# Designing a nanobody against a DUF1330 domain-containing protein

The target is a DUF1330 domain-containing protein from Pseudomonadota: MEKQTFMVVEATPNPENMEDLKTYGSQSYAILEKHGGVRVANYNVESVLGSGLDSGEKPALIGVFSFPSPEAIQNLLFNDPDYQKLVPFRDKGFKSIRFFVCSE

The starting nanobody, numbered sequentially along its chain, is: QVQLQESGGGLVQAGGSLRLSCAASGSISSFFLAGWYRQAPGKQRELVAHSFSNGNTKYADSVKGRFTISRDNAKNTVYLQMNSLKPEDTAVYYCNALELGKGFFFDLYWGQGTQVTVSS

All structures and outcomes here come from computational prediction, and none is measured in an experiment.

## Trial 1: L33R+L100Y+F104N

L33R+L100Y+F104N ranks far lower than the starting nanobody, which remains the template for further mutations. Originally, L33 in CDR1 rests against target P15 and M18. In CDR3, L100 meets target Y43 and N44, and F104 sits among target Y24, S28, Y29, L32 and F65. The variant cannot be placed reliably, so contacts cannot explain the loss.

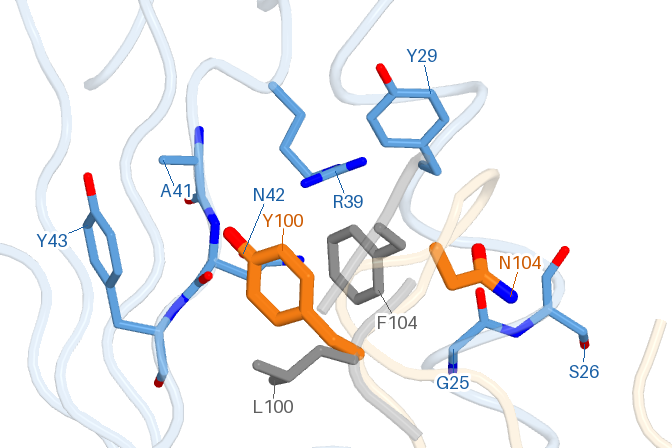
F104N and L100Y, overlaid on the earlier pose near target Y29, R39 and Y43, with old side chains gray, new ones orange and target residues blue. Dashes in these pictures mark polar contacts in a single prediction; the discussion ignores those that don't recur across predictions.

## Trial 2: F31L+F105W+L108F

With F31L+F105W+L108F, predicted binding is essentially unchanged, and the template stays. Neither side chain at CDR1 position 31 holds a steady contact. In CDR3, W105 keeps target V9, L61 and F65 and hydrogen-bonds to S28, but gives up F94, I97 and a backbone bond to N42. F108 extends from target K22 to M18 and L21. Gains and losses may cancel.

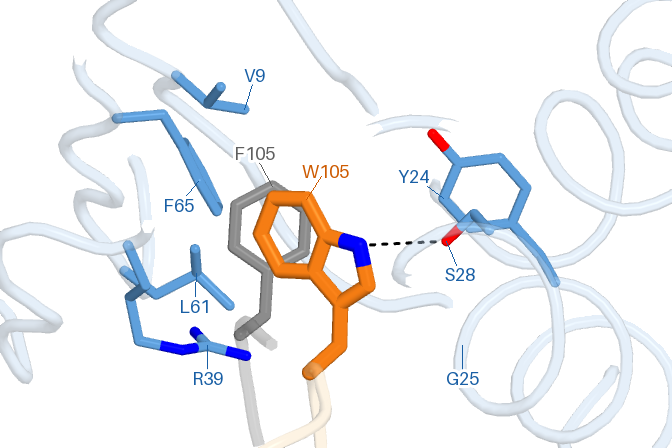
F105W beside target V9, S28, L61 and F65.

## Trial 3: L33F+H50R+K102R

L33F+H50R+K102R is computed to be highly unfavorable. In the template, L33 and CDR2 residue H50 both touch target P15, while K102 in CDR3 binds target R39 through its backbone. Larger side chains might crowd the proline, but the modelled complex is too uncertain to tell.

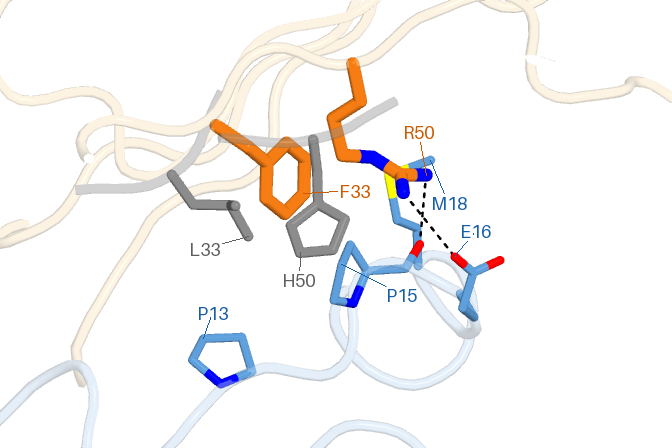
L33F and H50R near target P13, P15 and M18.

## Trial 4: F31L+F104E+F105W

F31L+F104E+F105W ranks about level with the template and is not kept. L31 again has no stable partner. E104 trades a largely hydrophobic site for a salt bridge to target K22, contact with S26 and a backbone hydrogen bond to R39, while W105 lies against target V9, Y24, G25 and F65. Position 104 evidently tolerates a charge, here without net benefit.

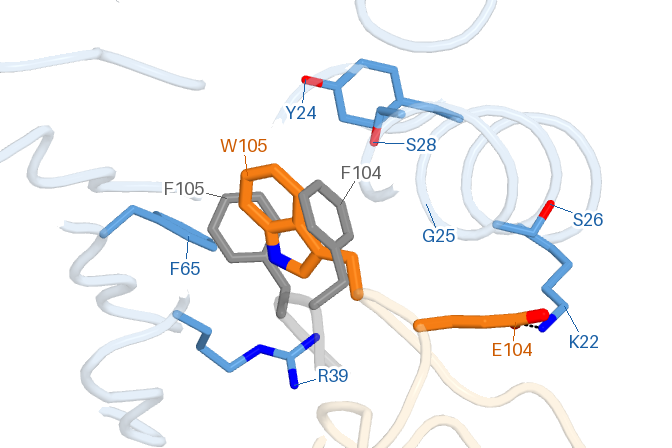
F104E and F105W with target K22, G25, R39 and F65.

## Trial 5: F31L+F32L+F104E

F31L+F32L+F104E is predicted to boost binding greatly and becomes the template. L31 only grazes target N44. The smaller L32 keeps target N44 and L61 and exchanges P13 for A60, while E104 again pairs with target K22. Nearby, binder S30 gains a hydrogen bond to target N44, and binder S53 and N54 bond to the backbone of target V45.

This variant differs from trial 4 only in having L32 and retaining F105, so one or both account for the gap. Less bulk at 32 may let CDR1 and CDR2 settle against the target strand.

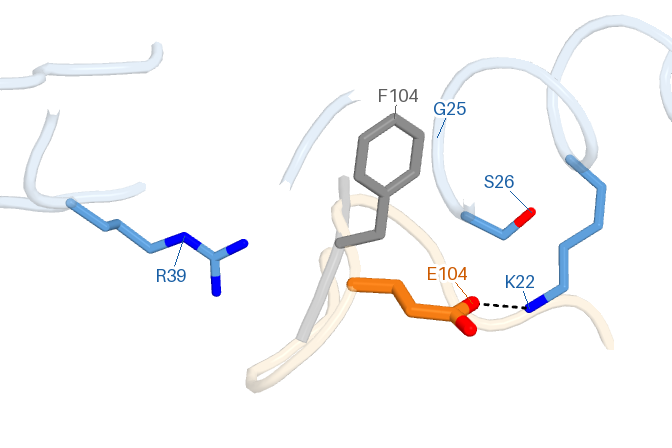
F104E near target K22, S26 and R39, with the old binder overlaid on the new pose.

## Trial 6: L32I+L98S+F105W

The modelled interaction gets much weaker with L32I+L98S+F105W. I32 retains target N44 but loses A60 and L61. In CDR3, L98 covers target P13, M18 and L21, a nonpolar patch that the small, polar S98 no longer holds. W105 lacks the backbone bond of F105 to target G25. Lost hydrophobic contact is a plausible cause.

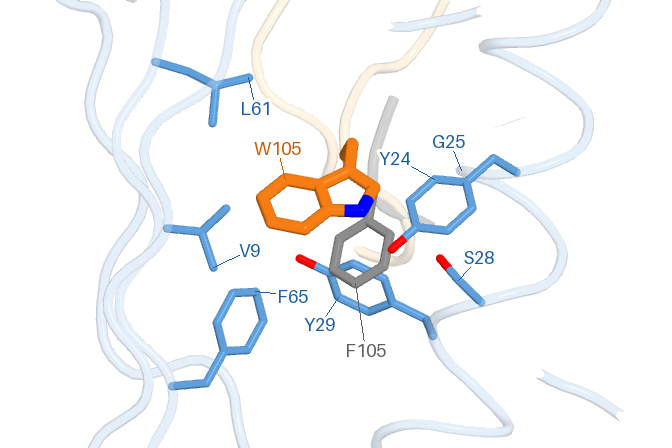
F105W among target V9, G25, Y29 and F65.

## Trial 7: N54L+L98F+G101A

N54L+L98F+G101A also ranks far below the template. N54 hydrogen-bonds to the backbones of target V45 and P59, whereas L54 merely brushes E46. F98 reaches the same partners as leucine, and A101 preserves the backbone bond to target R39. However, binder L33 leaves target P15 and M18, suggesting a disturbance beyond the mutated sites.

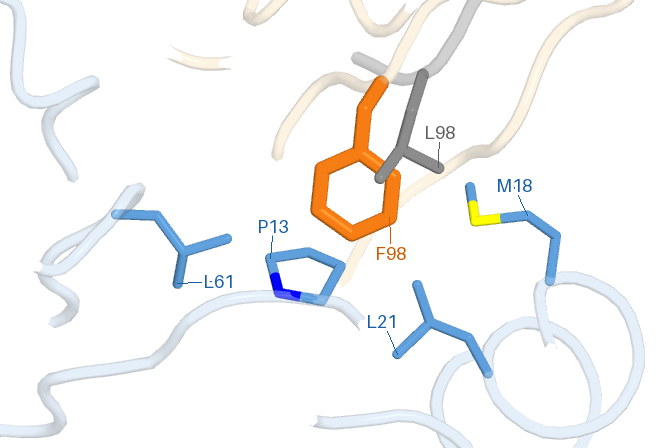
L98F against target P13, M18 and L21.

## Trial 8: S30N+L31D+L108Y

Predicted binding is reduced by S30N+L31D+L108Y. N30 and D31 both bind target N44 through their backbones, replacing the S30 hydrogen bond and a faint L31 contact. Y108 keeps target M18 and K22 and adds a bond to the L21 backbone. Meanwhile, binder S53 and N54 lose their bonds to target V45, which may outweigh these additions.

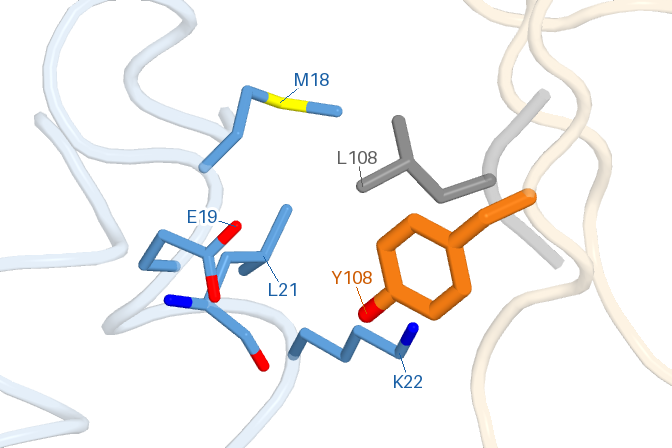
L108Y beside target M18, L21 and K22.

## Trial 9: S53A+N54H+L108F

S53A+N54H+L108F is computed to be roughly neutral, so the template stands. A53 loses the hydrogen bond to target V45, but H54 preserves the backbone pairing there and bonds to the backbone of target K58 instead of P59. F108 adds target L21. The salt bridge from binder E104 to target K22 disappears, so it seems dispensable in this setting.

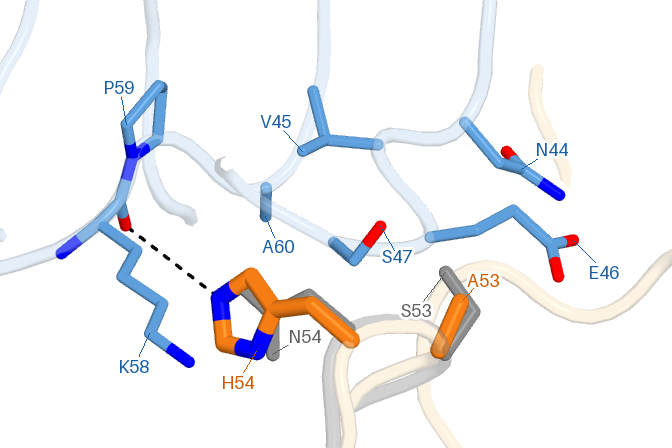
S53A and N54H along target V45, E46, K58 and P59.

## Trial 10: L32N+N54R+F105W

L32N+N54R+F105W is predicted to diminish binding. Polar N32 loses target A60 and L61. R54 drops the backbone bonds and scarcely reaches target E46, forming no salt bridge despite the opposite charges. W105 touches target G25 without hydrogen-bonding to it. Binder L33 again leaves target P15 and M18, so CDR1 and CDR2 appear to sit less snugly.

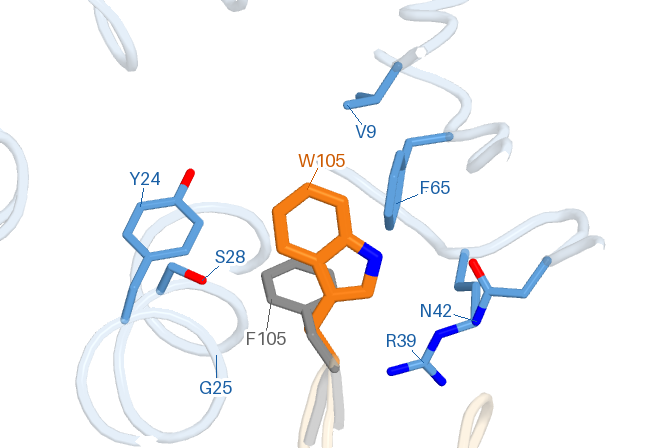
F105W near target V9, Y24, G25 and F65.

## Trial 11: S30W+L32M+G103R

The template ranks higher than S30W+L32M+G103R. W30 binds target N44 through its backbone, having no serine hydroxyl to offer. M32 keeps target A60 and L61 but swaps N44 for P13. In CDR3, R103 is as marginal a contact for target Y29 as glycine is. These modest changes do not clearly explain the drop.

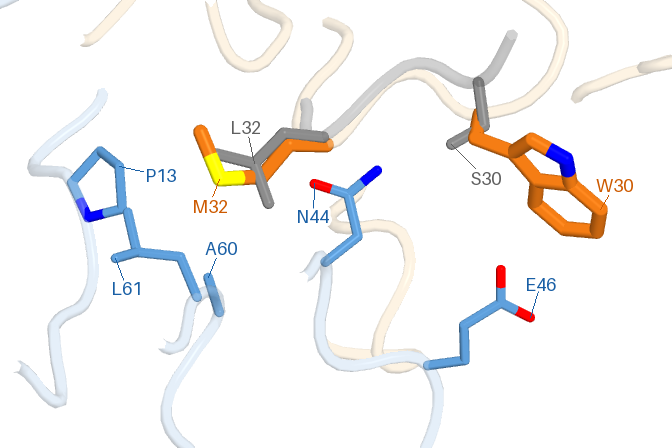
S30W and L32M around target P13, N44 and L61.

## Trial 12: L32E+N54I+L108E

With L32E+N54I+L108E, the modelled interaction gets far weaker. E32 abandons target A60 and L61, nonpolar partners ill suited to a carboxylate. I54 still touches target V45 and E46 but makes no hydrogen bonds. E108 gains a salt bridge to target K22 while losing M18. The whole nanobody shifts, and the new charge pair apparently cannot make up for the losses.

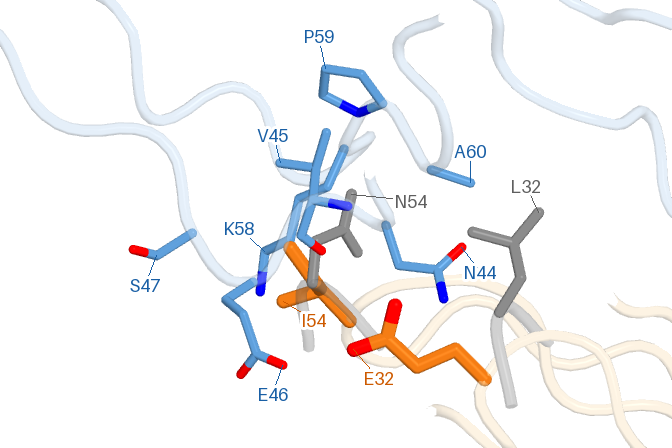
L32E and N54I near target N44, V45, E46 and A60.

## Trial 13: L33E+H50Y+L98R

L33E+H50Y+L98R sharply reduces predicted binding. E33 leaves target P15 and M18, and R98 leaves target P13, M18 and L21 to hydrogen-bond with N44. Y50 adds target M18 to its P15 contact. Placing two charges at a hydrophobic patch is the likely problem.

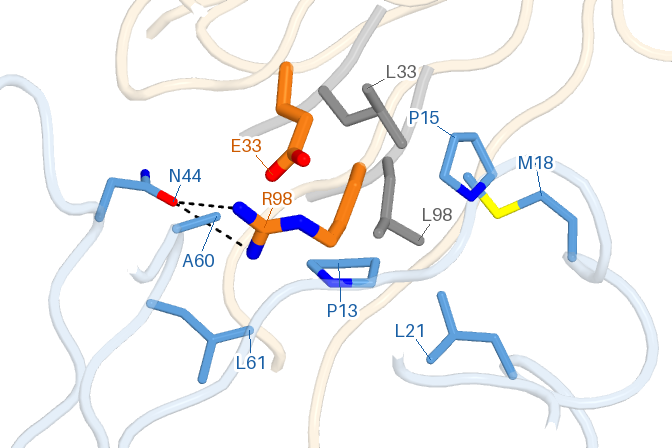
L33E and L98R with target P13, P15, M18 and N44.

## Trial 14: F52V+L100Q+F105W

Predicted binding is about unchanged with F52V+L100Q+F105W, and the template is retained. In CDR2, F52 spans target T12, P13, P15 and A60, while V52 reaches only A60. Q100 keeps target N42 and L61 and adds hydrogen bonds to N44 and the Y43 backbone. W105 preserves the backbone bond to target G25. The new polar contacts may offset the missing ring.

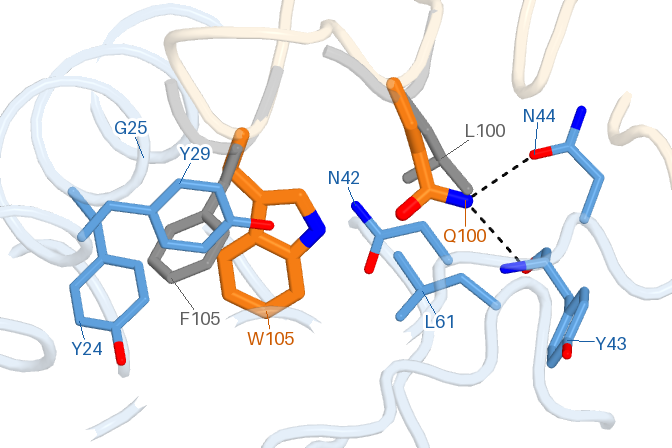
L100Q and F105W near target G25, N42, Y43 and N44.

## Trial 15: L98A+G103N+F106Y

L98A+G103N+F106Y is computed to be strongly unfavorable. The short A98 loses target P13, M18 and L21, and N103 stays peripheral. Y106 in CDR3 bonds to the backbones of target L21 and G25 but gives up L61 and a backbone bond to K22. As in trial 6, shrinking residue 98 accompanies a large loss, probably by uncovering the nonpolar patch.

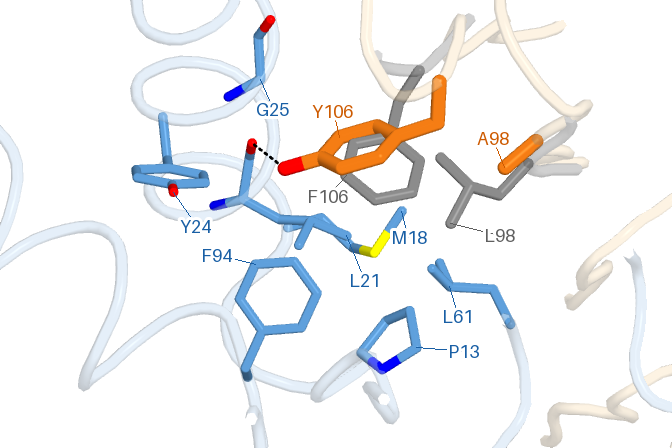
L98A and F106Y around target P13, M18, L21 and F94.

## Trial 16: L31I+F52Y+L100M

Predicted binding is improved by L31I+F52Y+L100M, and all three mutations are kept. I31, like leucine, just skims target N44. Y52 retains target T12, P13 and A60, loses P15 and gains a hydrogen bond to the P13 backbone. M100 keeps target N42 and L61 but not Y43. Adding a hydroxyl while keeping the ring is an attractive explanation, though no variant isolates it.

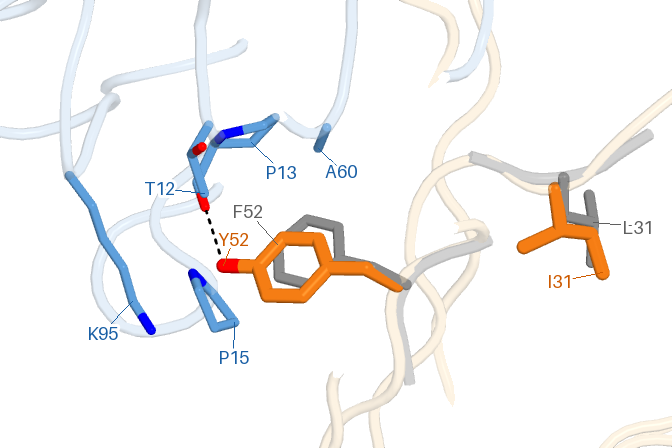
L31I and F52Y near target T12, P13 and A60.

## The final design

The best design carries F31I+F32L+F52Y+L100M+F104E and ranks far higher than the start, with a confidently predicted interface: QVQLQESGGGLVQAGGSLRLSCAASGSISSILLAGWYRQAPGKQRELVAHSYSNGNTKYADSVKGRFTISRDNAKNTVYLQMNSLKPEDTAVYYCNALEMGKGEFFDLYWGQGTQVTVSS

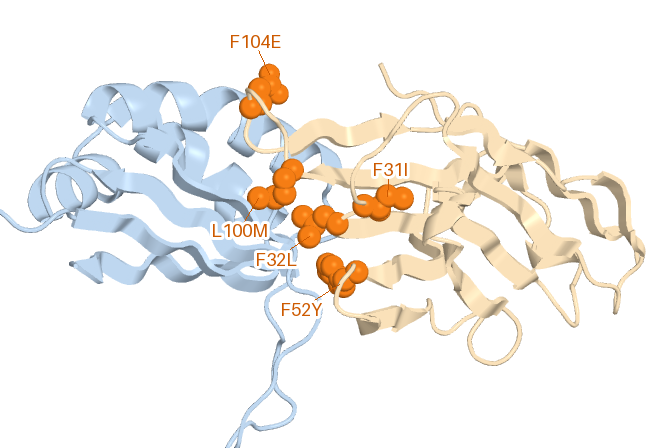
The final complex, with the target pale blue, the binder pale orange and side chains that differ from the start as orange spheres.

## What this target wants from a binder

The predictions favor leucines at binder positions 33 and 98, covering target P13, P15, M18 and L21, and at 32, against target N44, A60 and L61. Every variant replacing one of these leucines ranks lower, although always alongside other mutations.

Along target N44 to E46, they favor hydrogen bonding from S30 and from asparagine or histidine at 54. Binder Y52 supplies both a ring and a hydroxyl for the area around target P13.

In CDR3, the best model has the backbone of residues 101 to 104 binding target R39, E104 facing target K22, and F105 and F106 meeting hydrophobic target residues such as F65 and F94. Position 100 accepts leucine, methionine or glutamine, and 108 accepts leucine or phenylalanine. Tryptophan at 105 never accompanies a gain.

The predictions argue against charges at 32, 33 and 98, small side chains at 98, and leucine, isoleucine or arginine at 54. A new salt bridge or hydrogen bond is generally not expected to repay lost hydrophobic contact at the three key leucines.